User: The target is Cupin 2, conserved barrel domain protein, from bacteria: MTDWSNKMIEETIHRRGTTVVRRPVLAPGEAMRWHRDPYHRVSVIFKGDVLAIEYRDVLPRKHISVTPRQVDWDEPSDRIHRAVNVGDGPYEEITVFFLAHPDDVPQPDAP

The starting antibody Fv, numbered sequentially along its heavy (H:) and light (L:) chains, is: VH: QVQLVQSGAEVKKPGASVKVSCKAFGYIDELEPLHWVRQAPGQGLEWVGWILFDDGQTNYAQKFQGRVTMTRDTSISTAYMELSRLRSDDTAVYYCAREDDGEDALGIWGQGTMVTVSS VL: DIQMTQSPSSVSASVGDRVTIACRASESIYKHLNWYQQRPGKAPQLLIYAANQLRSGVPSRFSGSGSGTDFTLTINSLQPEDFATYYCQQNYKYPWTFGGGTKLEIK

A model of the two together, with the target as the first chain:
Amino acid sequence: MTDWSNKMIEETIHRRGTTVVRRPVLAPGEAMRWHRDPYHRVSVIFKGDVLAIEYRDVLPRKHISVTPRQVDWDEPSDRIHRAVNVGDGPYEEITVFFLAHPDDVPQPDAP
Amino acid sequence: QVQLVQSGAEVKKPGASVKVSCKAFGYIDELEPLHWVRQAPGQGLEWVGWILFDDGQTNYAQKFQGRVTMTRDTSISTAYMELSRLRSDDTAVYYCAREDDGEDALGIWGQGTMVTVSS
Amino acid sequence: DIQMTQSPSSVSASVGDRVTIACRASESIYKHLNWYQQRPGKAPQLLIYAANQLRSGVPSRFSGSGSGTDFTLTINSLQPEDFATYYCQQNYKYPWTFGGGTKLEIK
């Protein structure tokens, strides 16, 4: 049973305690669904060139250059937004969401 | 797949108002804007604005600001567009439309509602 | 507002021909350019989004190209069902705007 090809993929690949890991993948021209991000999160870019960020308020789309191995920390926001892959190749990130603020979680001992 | 079904044709006099409905069938992403686009007979397409099912937030083209009001009733998955102080040049087919999943463009369209404004 | 200018406004062609339709934006819209087909009496149908991404189910004889301000829709090996009006549209910023349309007539 084949359900698709060339569709946006967004999956939760791990969930443990207060930590959730997601992996959005966008083909050229694909858009994420509109969403809020009410959690602290860190993103690692695996593939990408440029994203357009769109907010529901009437602002123009913002273009952001991205590069592989780029790491971003993002603060919680209740703004509804989404990303569109405006590059010529695939976009892929892995994002770790912290359902509780990382500073409030016990740190593992050093090895 | 989402389908959009619109209300029937309307004939109005100048100065009146018209309210067109657009009922969505299938899964509704309430954060996905529902757009309205019009087309005068023999003319091109003109974006009117959008509404969200989530909270009823709207965004109108400046040309229609003050004359258009978009609303929705989430209990019946229906959006409405009301245009007031009608003029003869408001005669057009009015479409509702939205994105299909993953596509950054209007992939799902209603069948259109003809609004005729004449004396 | 971003003005979208389409040319030609109409074209007559024969089955099997290659047709090219141009669309120009008054300022850079990057690749935020979509193409729609509208048959008489019907709602528009999306053909191409993000300048060059062919919608699933659309025949491969349709293609889009361009970025910035200049864009092209190409139909290779024109078929009788391609009789329609074609519109470009930008979704870079509000208000969204459409080109004036190109009417394709089959000889």
């Amino acid at each position: 049973m084949t359900d698709w090809s060339n569709k946006m993929i967004e999956e939760t690949i791990h969930r443990r305690g207060t930590t959730v890991v997601r992996r959005p993948v966008l083909a050229p021209g694909e858009a994420m669904r509109w969403h809020r991000d009410p959690y602290h999160r860190v993103s690692v870019i695996f593939k990408g060139d440029v994203l357009a960020i769109e907010y529901r308020d009437v602002l123009p789309r913002k273009h952001i250059s991205v590069t592989p191995r780029q790491v971003d920390w993002d603060e919680p926001s209740d703004r509804i937004h989404r990303a569109v892959n405006v590059g010529d190749g695939p976009y892929e990130e892995i994002t770790v969401f912290f359902l509780a603020h990382p500073d409030d979680v016990p740190q593992p001992d050093a090895p | 797949q989402v389908q959009l079904v619109q209300s029937g044709a309307e004939v109005k006099k100048p100065g009146a108002s018209v309210k067109v409905s657009c009922k969505a069938f299938g899964y509704i992403d309430e954060l996905e804007p529902l757009h309205w686009v019009r087309q005068a007979p023999g003319q091109g397409l003109e974006w009117v604005g959008w509404i969200l099912f989530d909270d009823g937030q709207t965004n109108y083209a400046q040309k229609f600001q003050g004359r258009v009001t978009m609303t929705r009733d989430t209990s019946i998955s229906t959006a409405y567009m009301e245009l007031s102080r009608l003029r003869s040049d408001d005669t057009a087919v009015y479409y509702c439309a939205r994105e299909d999943d993953g596509e950054d463009a209007l992939g799902i369209w209603g069948q259109g509602t003809m609004v005729t404004v004449s004396s | 507002d971003i003005q979208m200018t389409q040319s030609p406004s109409s074209v007559s062609a024969s089955v099997g021909d290659r047709v090219t339709i141009a669309c120009r934006a008054s300022e850079s819209i990057y690749k935020h350019l979509n193409w729609y087909q509208q048959r008489p009496g019907k709602a528009p149908q999306l053909l191409i989004y993000a300048a060059n991404q062919l919608r699933s189910g659309v025949p491969s004889r349709f293609s889009g190209s361009g970025s910035g301000t200049d864009f092209t829709l190409t139909i290779n090996s024109l078929q009788p069902e391609d009789f329609a009006t074609y519109y470009c549209q930008q979704n870079y910023k509000y208000p969204w705007t459409f080109g004036g349309g190109t009417k394709l007539e089959i000889k």

Advisor: Every structure and binding verdict here comes from prediction, with nothing measured.

User: Should I expect H:Leu31 to Asp to boost binding?

Advisor: No, expect a steep decline. This CDR-H1 leucine rests against the target's Trp34 and Ile80, and the mutant has no reliable pose. A short, charged side chain probably suits that greasy patch poorly.

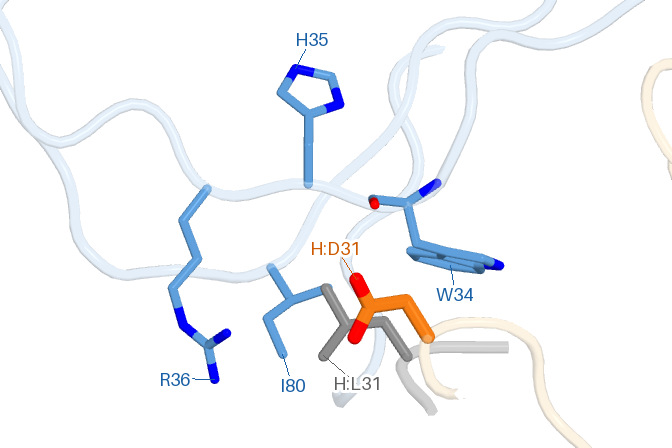
H:Leu31 to Asp near target Trp34 and Ile80, with the old side chain gray, the new one orange and target residues blue. These views use one predicted model apiece and draw its polar contacts as dashes; the text goes by what most predictions agree on, which may be fewer bonds.

User: If the binder carried L:Asn91 to Trp, would binding get stronger?

Advisor: No, it is predicted to weaken greatly. This CDR-L3 asparagine makes a backbone hydrogen bond with target Arg61. With tryptophan, no convincing complex emerges, perhaps because the ring crowds the site.

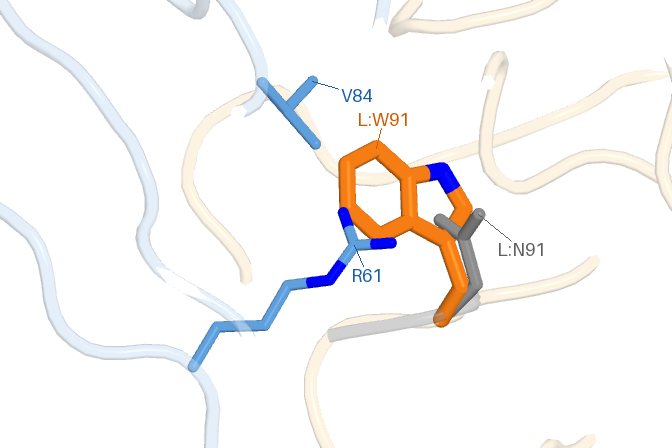
L:Asn91 to Trp, overlaid on the earlier pose beside target Arg61 and Val84.

User: Tell me plainly whether H:Pro33 to Met helps or harms.

Advisor: It probably harms predicted binding. Both residues lie against target Trp34, so the contacts don't explain the difference. Proline may help hold CDR-H1 in shape.

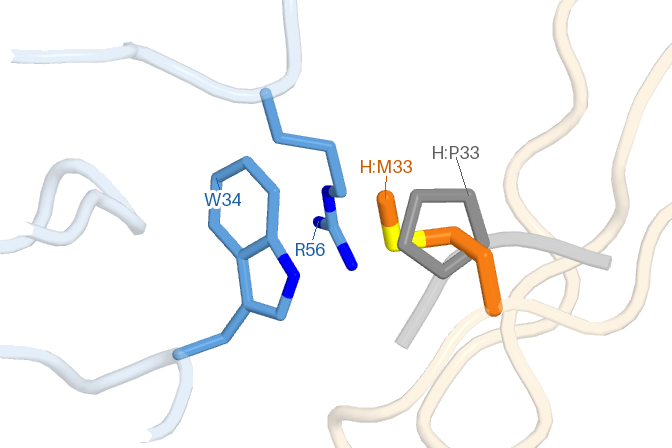
H:Pro33 to Met beside target Trp34 and Arg56.

User: Should I expect a boost from L:Asn91 to Asp?

Advisor: No, expect a large drop. An acid might seem a good partner for target Arg61, but the original bond involves backbone, and this mutant cannot be placed reliably. Matching asparagine's size is apparently not enough.

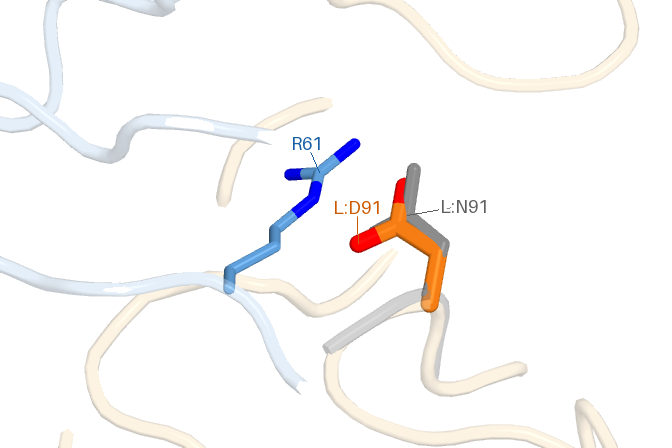
L:Asn91 to Asp, overlaid on the earlier pose beside target Arg61.

User: Would H:Leu31 to Arg strengthen binding?

Advisor: No, modelled binding is far weaker. Leucine's contact with target Trp34 and Ile80 gives way to an uncertain pose. Both charges fare badly here, suggesting that the patch prefers a hydrophobic partner.

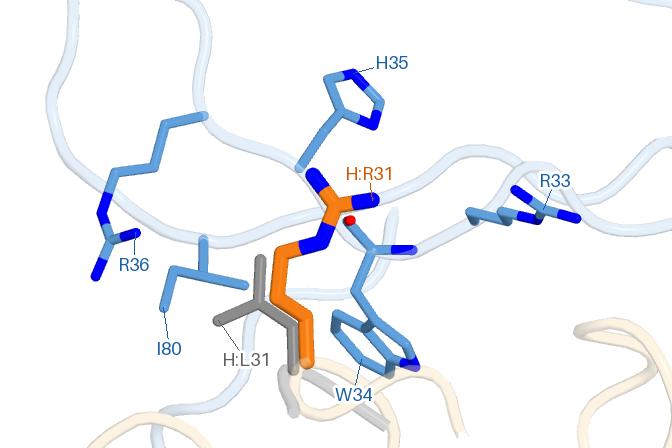
H:Leu31 to Arg, overlaid on the earlier pose near target Trp34, Arg36 and Ile80.

User: Does L:Asn91 to Thr help or harm?

Advisor: It harms predicted binding severely, leaving no dependable pose. Threonine branches close to the main chain and might disturb the backbone bond with target Arg61. Since bulky, acidic and small polar replacements all suffer, asparagine may support a particular loop shape.

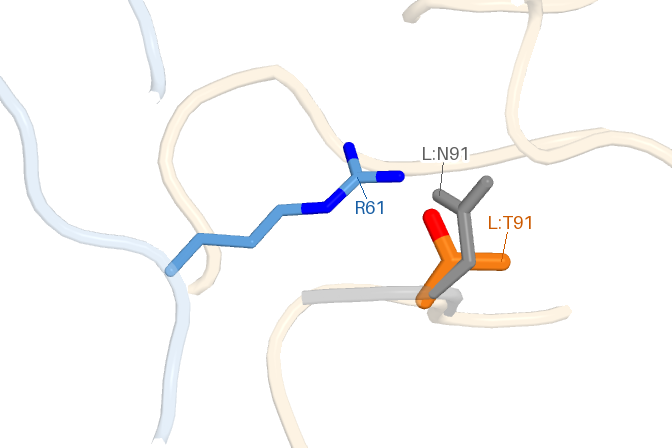
L:Asn91 to Thr, overlaid on the earlier pose beside target Arg61.

User: Should I expect H:Asp104 to Pro to improve binding?

Advisor: Yes, a boost is expected. This CDR-H3 aspartate forms salt bridges with target Arg61 and Arg82 and touches Val84, but also sits near the like-charged Glu54. Proline instead nestles against target Gly29 and Ala31. Relieving repulsion, and perhaps stiffening the loop, seems to outweigh the lost bridges. This mutant replaces the start as the working design.

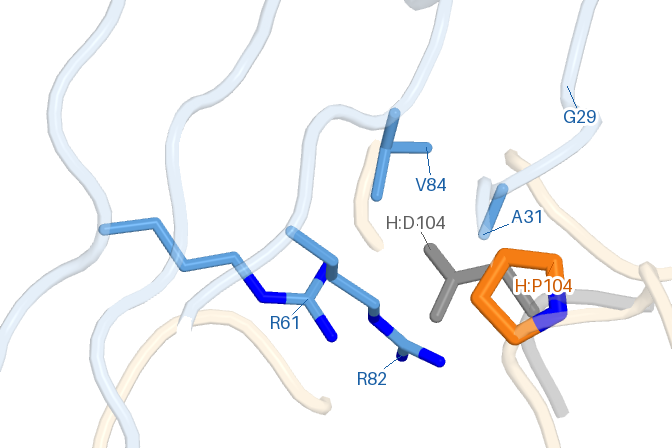
H:Asp104 to Pro among target Gly29, Ala31, Arg61 and Arg82.

User: If this working design carried L:Asn91 to Trp, would it bind more strongly?

Advisor: No, it is predicted to weaken. Tryptophan trades the bond with target Arg61 for contact with Glu54, and the binder shifts. H:Glu99 switches its salt bridge from target Arg82 to Arg56, while H:Leu31 leaves target Trp34 and H:Leu52 leaves Arg56. New bonds from H:Asp55 and H:Gly102 apparently don't compensate.

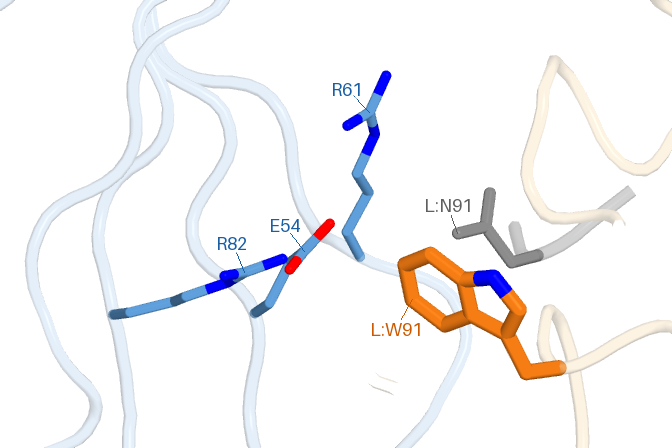
L:Asn91 to Trp among target Glu54, Arg61 and Arg82.

User: Tell me whether H:Glu99 to Trp helps or harms.

Advisor: It does great harm to computed binding. This CDR-H3 glutamate pairs with Arg82 on a target strand, and the mutant finds no trustworthy pose. Lost charge and added bulk could both contribute.

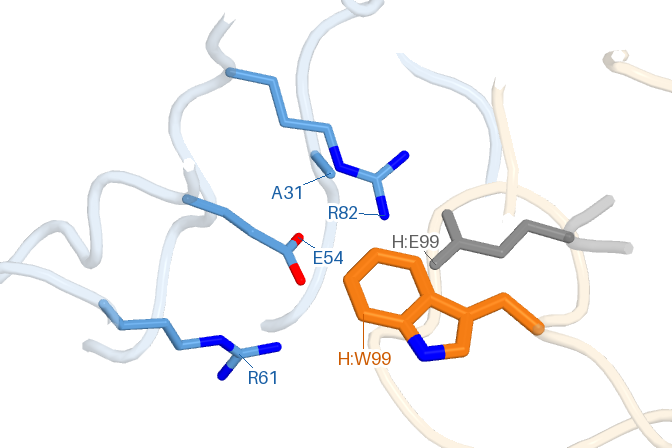
H:Glu99 to Trp near target Glu54, Arg61 and Arg82.

User: Is H:Glu32 to Phe likely to boost binding?

Advisor: No, expect a decline. The CDR-H1 glutamate only grazes target Trp34, Arg56 and Arg82, whereas phenylalanine leans on Arg33 and Trp34. Among so many arginines, negative charge may be worth more than extra packing.

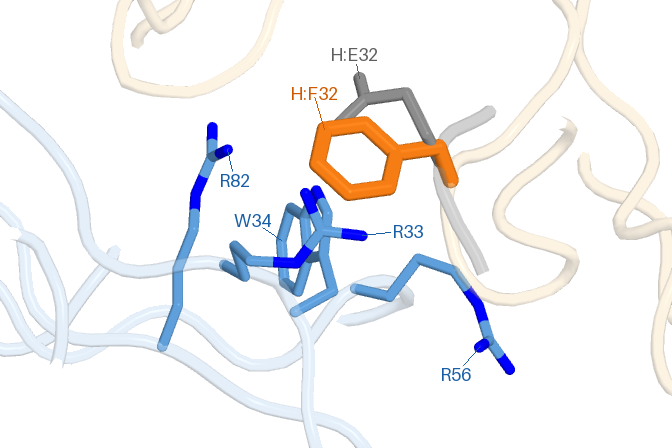
H:Glu32 to Phe among target Arg33, Trp34, Arg56 and Arg82.

User: Would binding get stronger with L:His32 to Tyr?

Advisor: Yes, it is predicted to strengthen. The CDR-L1 histidine hydrogen-bonds to target Arg61 and His63. Tyrosine keeps the His63 bond and lies against both residues, so its larger ring probably covers this surface better. L:Tyr92 also gains a backbone hydrogen bond with target Arg61, and L:Ser56 meets target Lys7. The substitution joins the working design.

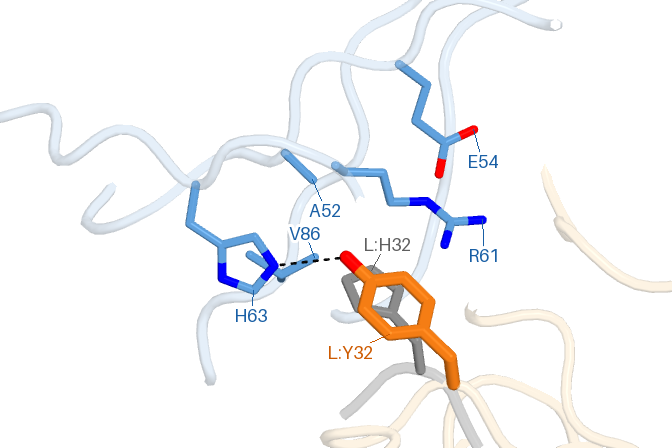
L:His32 to Tyr beside target Arg61 and His63.

User: Plainly, does L:Tyr30 to Thr help or harm?

Advisor: Neither, really, in the prediction. This CDR-L1 tyrosine touches target His63, while threonine makes no lasting contact, and L:Ser56 loses target Lys7. Those contacts look dispensable, but the working design keeps tyrosine.

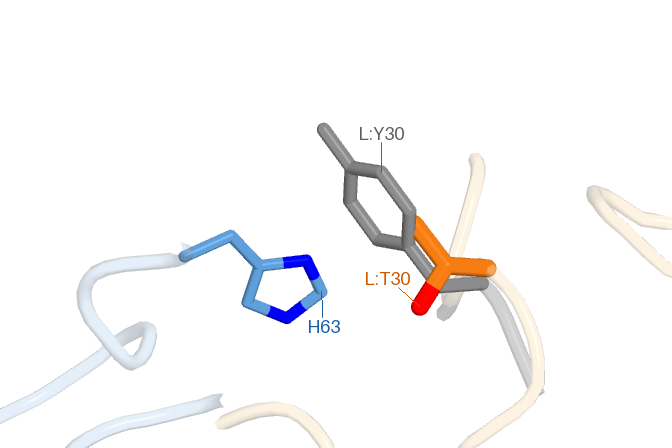
L:Tyr30 to Thr near target His63.

User: Should I expect a gain from H:Gly102 to Ile?

Advisor: No, expect weaker binding. The backbone-to-backbone hydrogen bond from CDR-H3 to target Ala31 survives, and isoleucine reaches target Met8 and Glu30. However, the light chain loses contacts with target Lys7, Leu59 and Pro60, suggesting that bulk here disturbs the fit elsewhere.

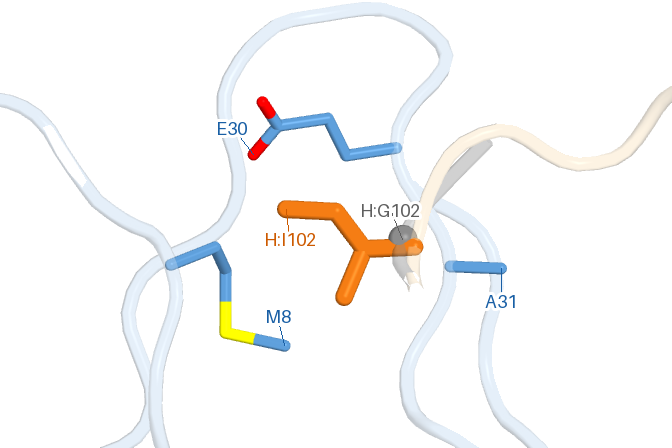
H:Gly102 to Ile beside target Met8, Glu30 and Ala31.

User: Would H:Gly102 to Ala make binding stronger?

Advisor: No, predicted binding stays about the same. Alanine keeps the bond with target Ala31 and touches Lys7 and Glu30. L:Lys93 gains target Leu59 as L:Ser56 loses Lys7. A methyl group seems tolerated without benefit, so glycine stays.

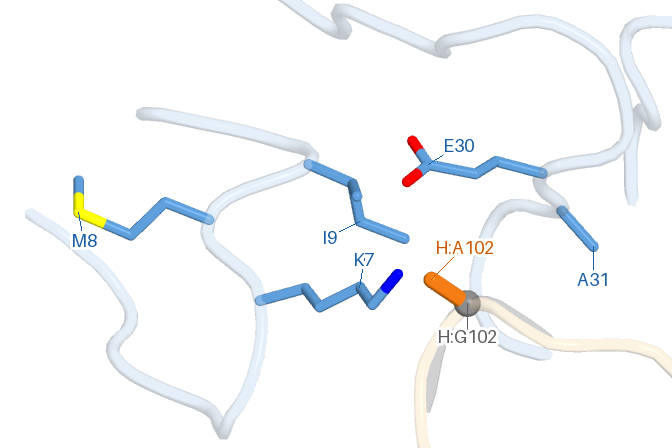
H:Gly102 to Ala beside target Lys7, Glu30 and Ala31.

User: Tell me plainly whether H:Leu52 to Thr helps or harms.

Advisor: It helps modelled binding. The CDR-H2 leucine simply rests on target Arg56, while threonine keeps that contact and adds a hydrogen bond. H:Asp54 gains a salt bridge to the same arginine and H:Gln57 meets target Asp57, though L:Ser56 loses target Lys7. A smaller, polar residue probably lets the loop settle around this charged site. The working design takes it.

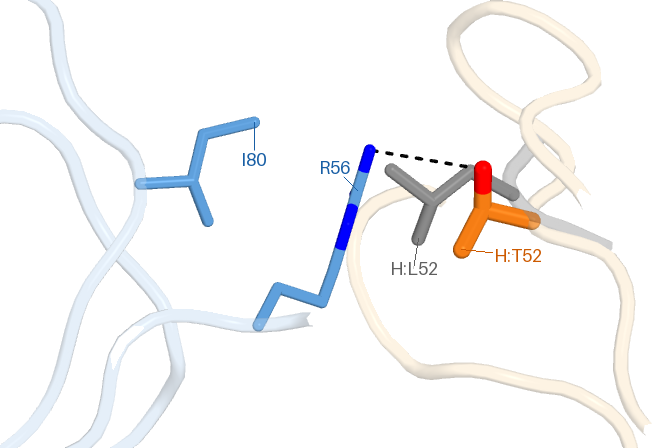
H:Leu52 to Thr near target Arg56 and Ile80.

User: Should I expect H:Trp50 to Phe to boost binding?

Advisor: No, expect little change. The CDR-H2 tryptophan lies against target Arg56 and Asp57, while phenylalanine only brushes Arg56. The larger ring's contacts seem to add little, though tryptophan remains.

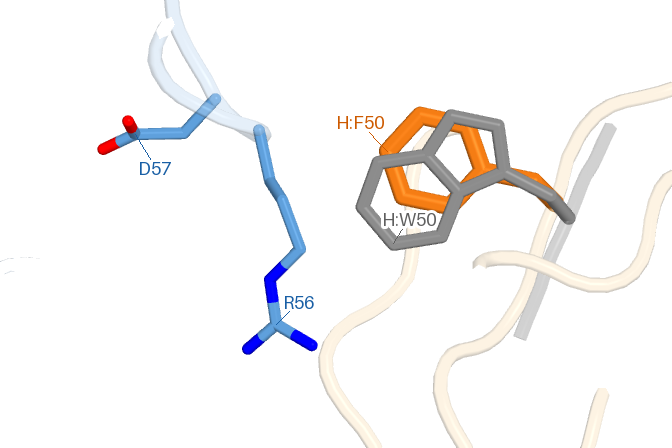
H:Trp50 to Phe beside target Arg56 and Asp57.

User: Which design ranks highest overall?

Advisor: The one combining H:Asp104 to Pro, L:His32 to Tyr and H:Leu52 to Thr. It has a confidently modelled interface and is predicted to bind far better than the start.

Its sequence is: VH: QVQLVQSGAEVKKPGASVKVSCKAFGYIDELEPLHWVRQAPGQGLEWVGWITFDDGQTNYAQKFQGRVTMTRDTSISTAYMELSRLRSDDTAVYYCAREDDGEPALGIWGQGTMVTVSS VL: DIQMTQSPSSVSASVGDRVTIACRASESIYKYLNWYQQRPGKAPQLLIYAANQLRSGVPSRFSGSGSGTDFTLTINSLQPEDFATYYCQQNYKYPWTFGGGTKLEIK

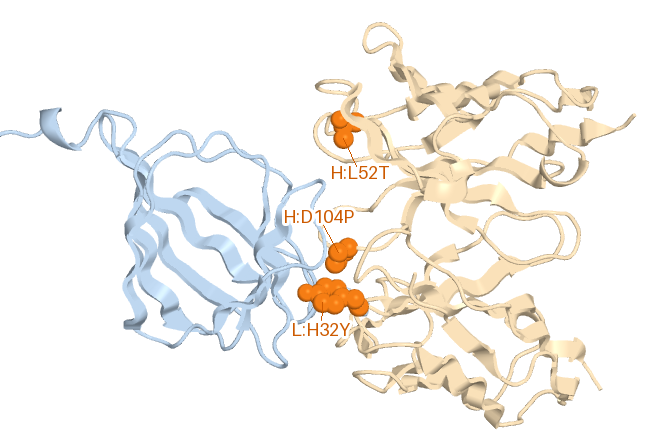
The final complex, with the target pale blue, the binder pale orange and the substituted side chains as orange spheres.

User: What does this target want from a binder?

Advisor: The predictions favor acidic and polar partners for its arginines. Target Arg82 pairs with H:Glu99, Arg33 with H:Asp101, and Arg56 with H:Thr52, H:Asp54, H:Asp55 and H:Gln57. At H:104, however, where an acid lies near target Glu54, proline is preferred.

They also favor hydrophobic H:Leu31 against target Trp34 and Ile80, probably proline at H:33, aromatic L:Tyr32 over target Arg61 and His63, and asparagine at L:91. A tiny residue suits H:102, whose backbone bonds to target Ala31, while L:30 and H:50 tolerate the smaller side chains tried. The predictions argue against charge at H:31, aromatic rings replacing H:Glu32 or H:Glu99, bulk at H:102, and Trp, Asp or Thr at L:91.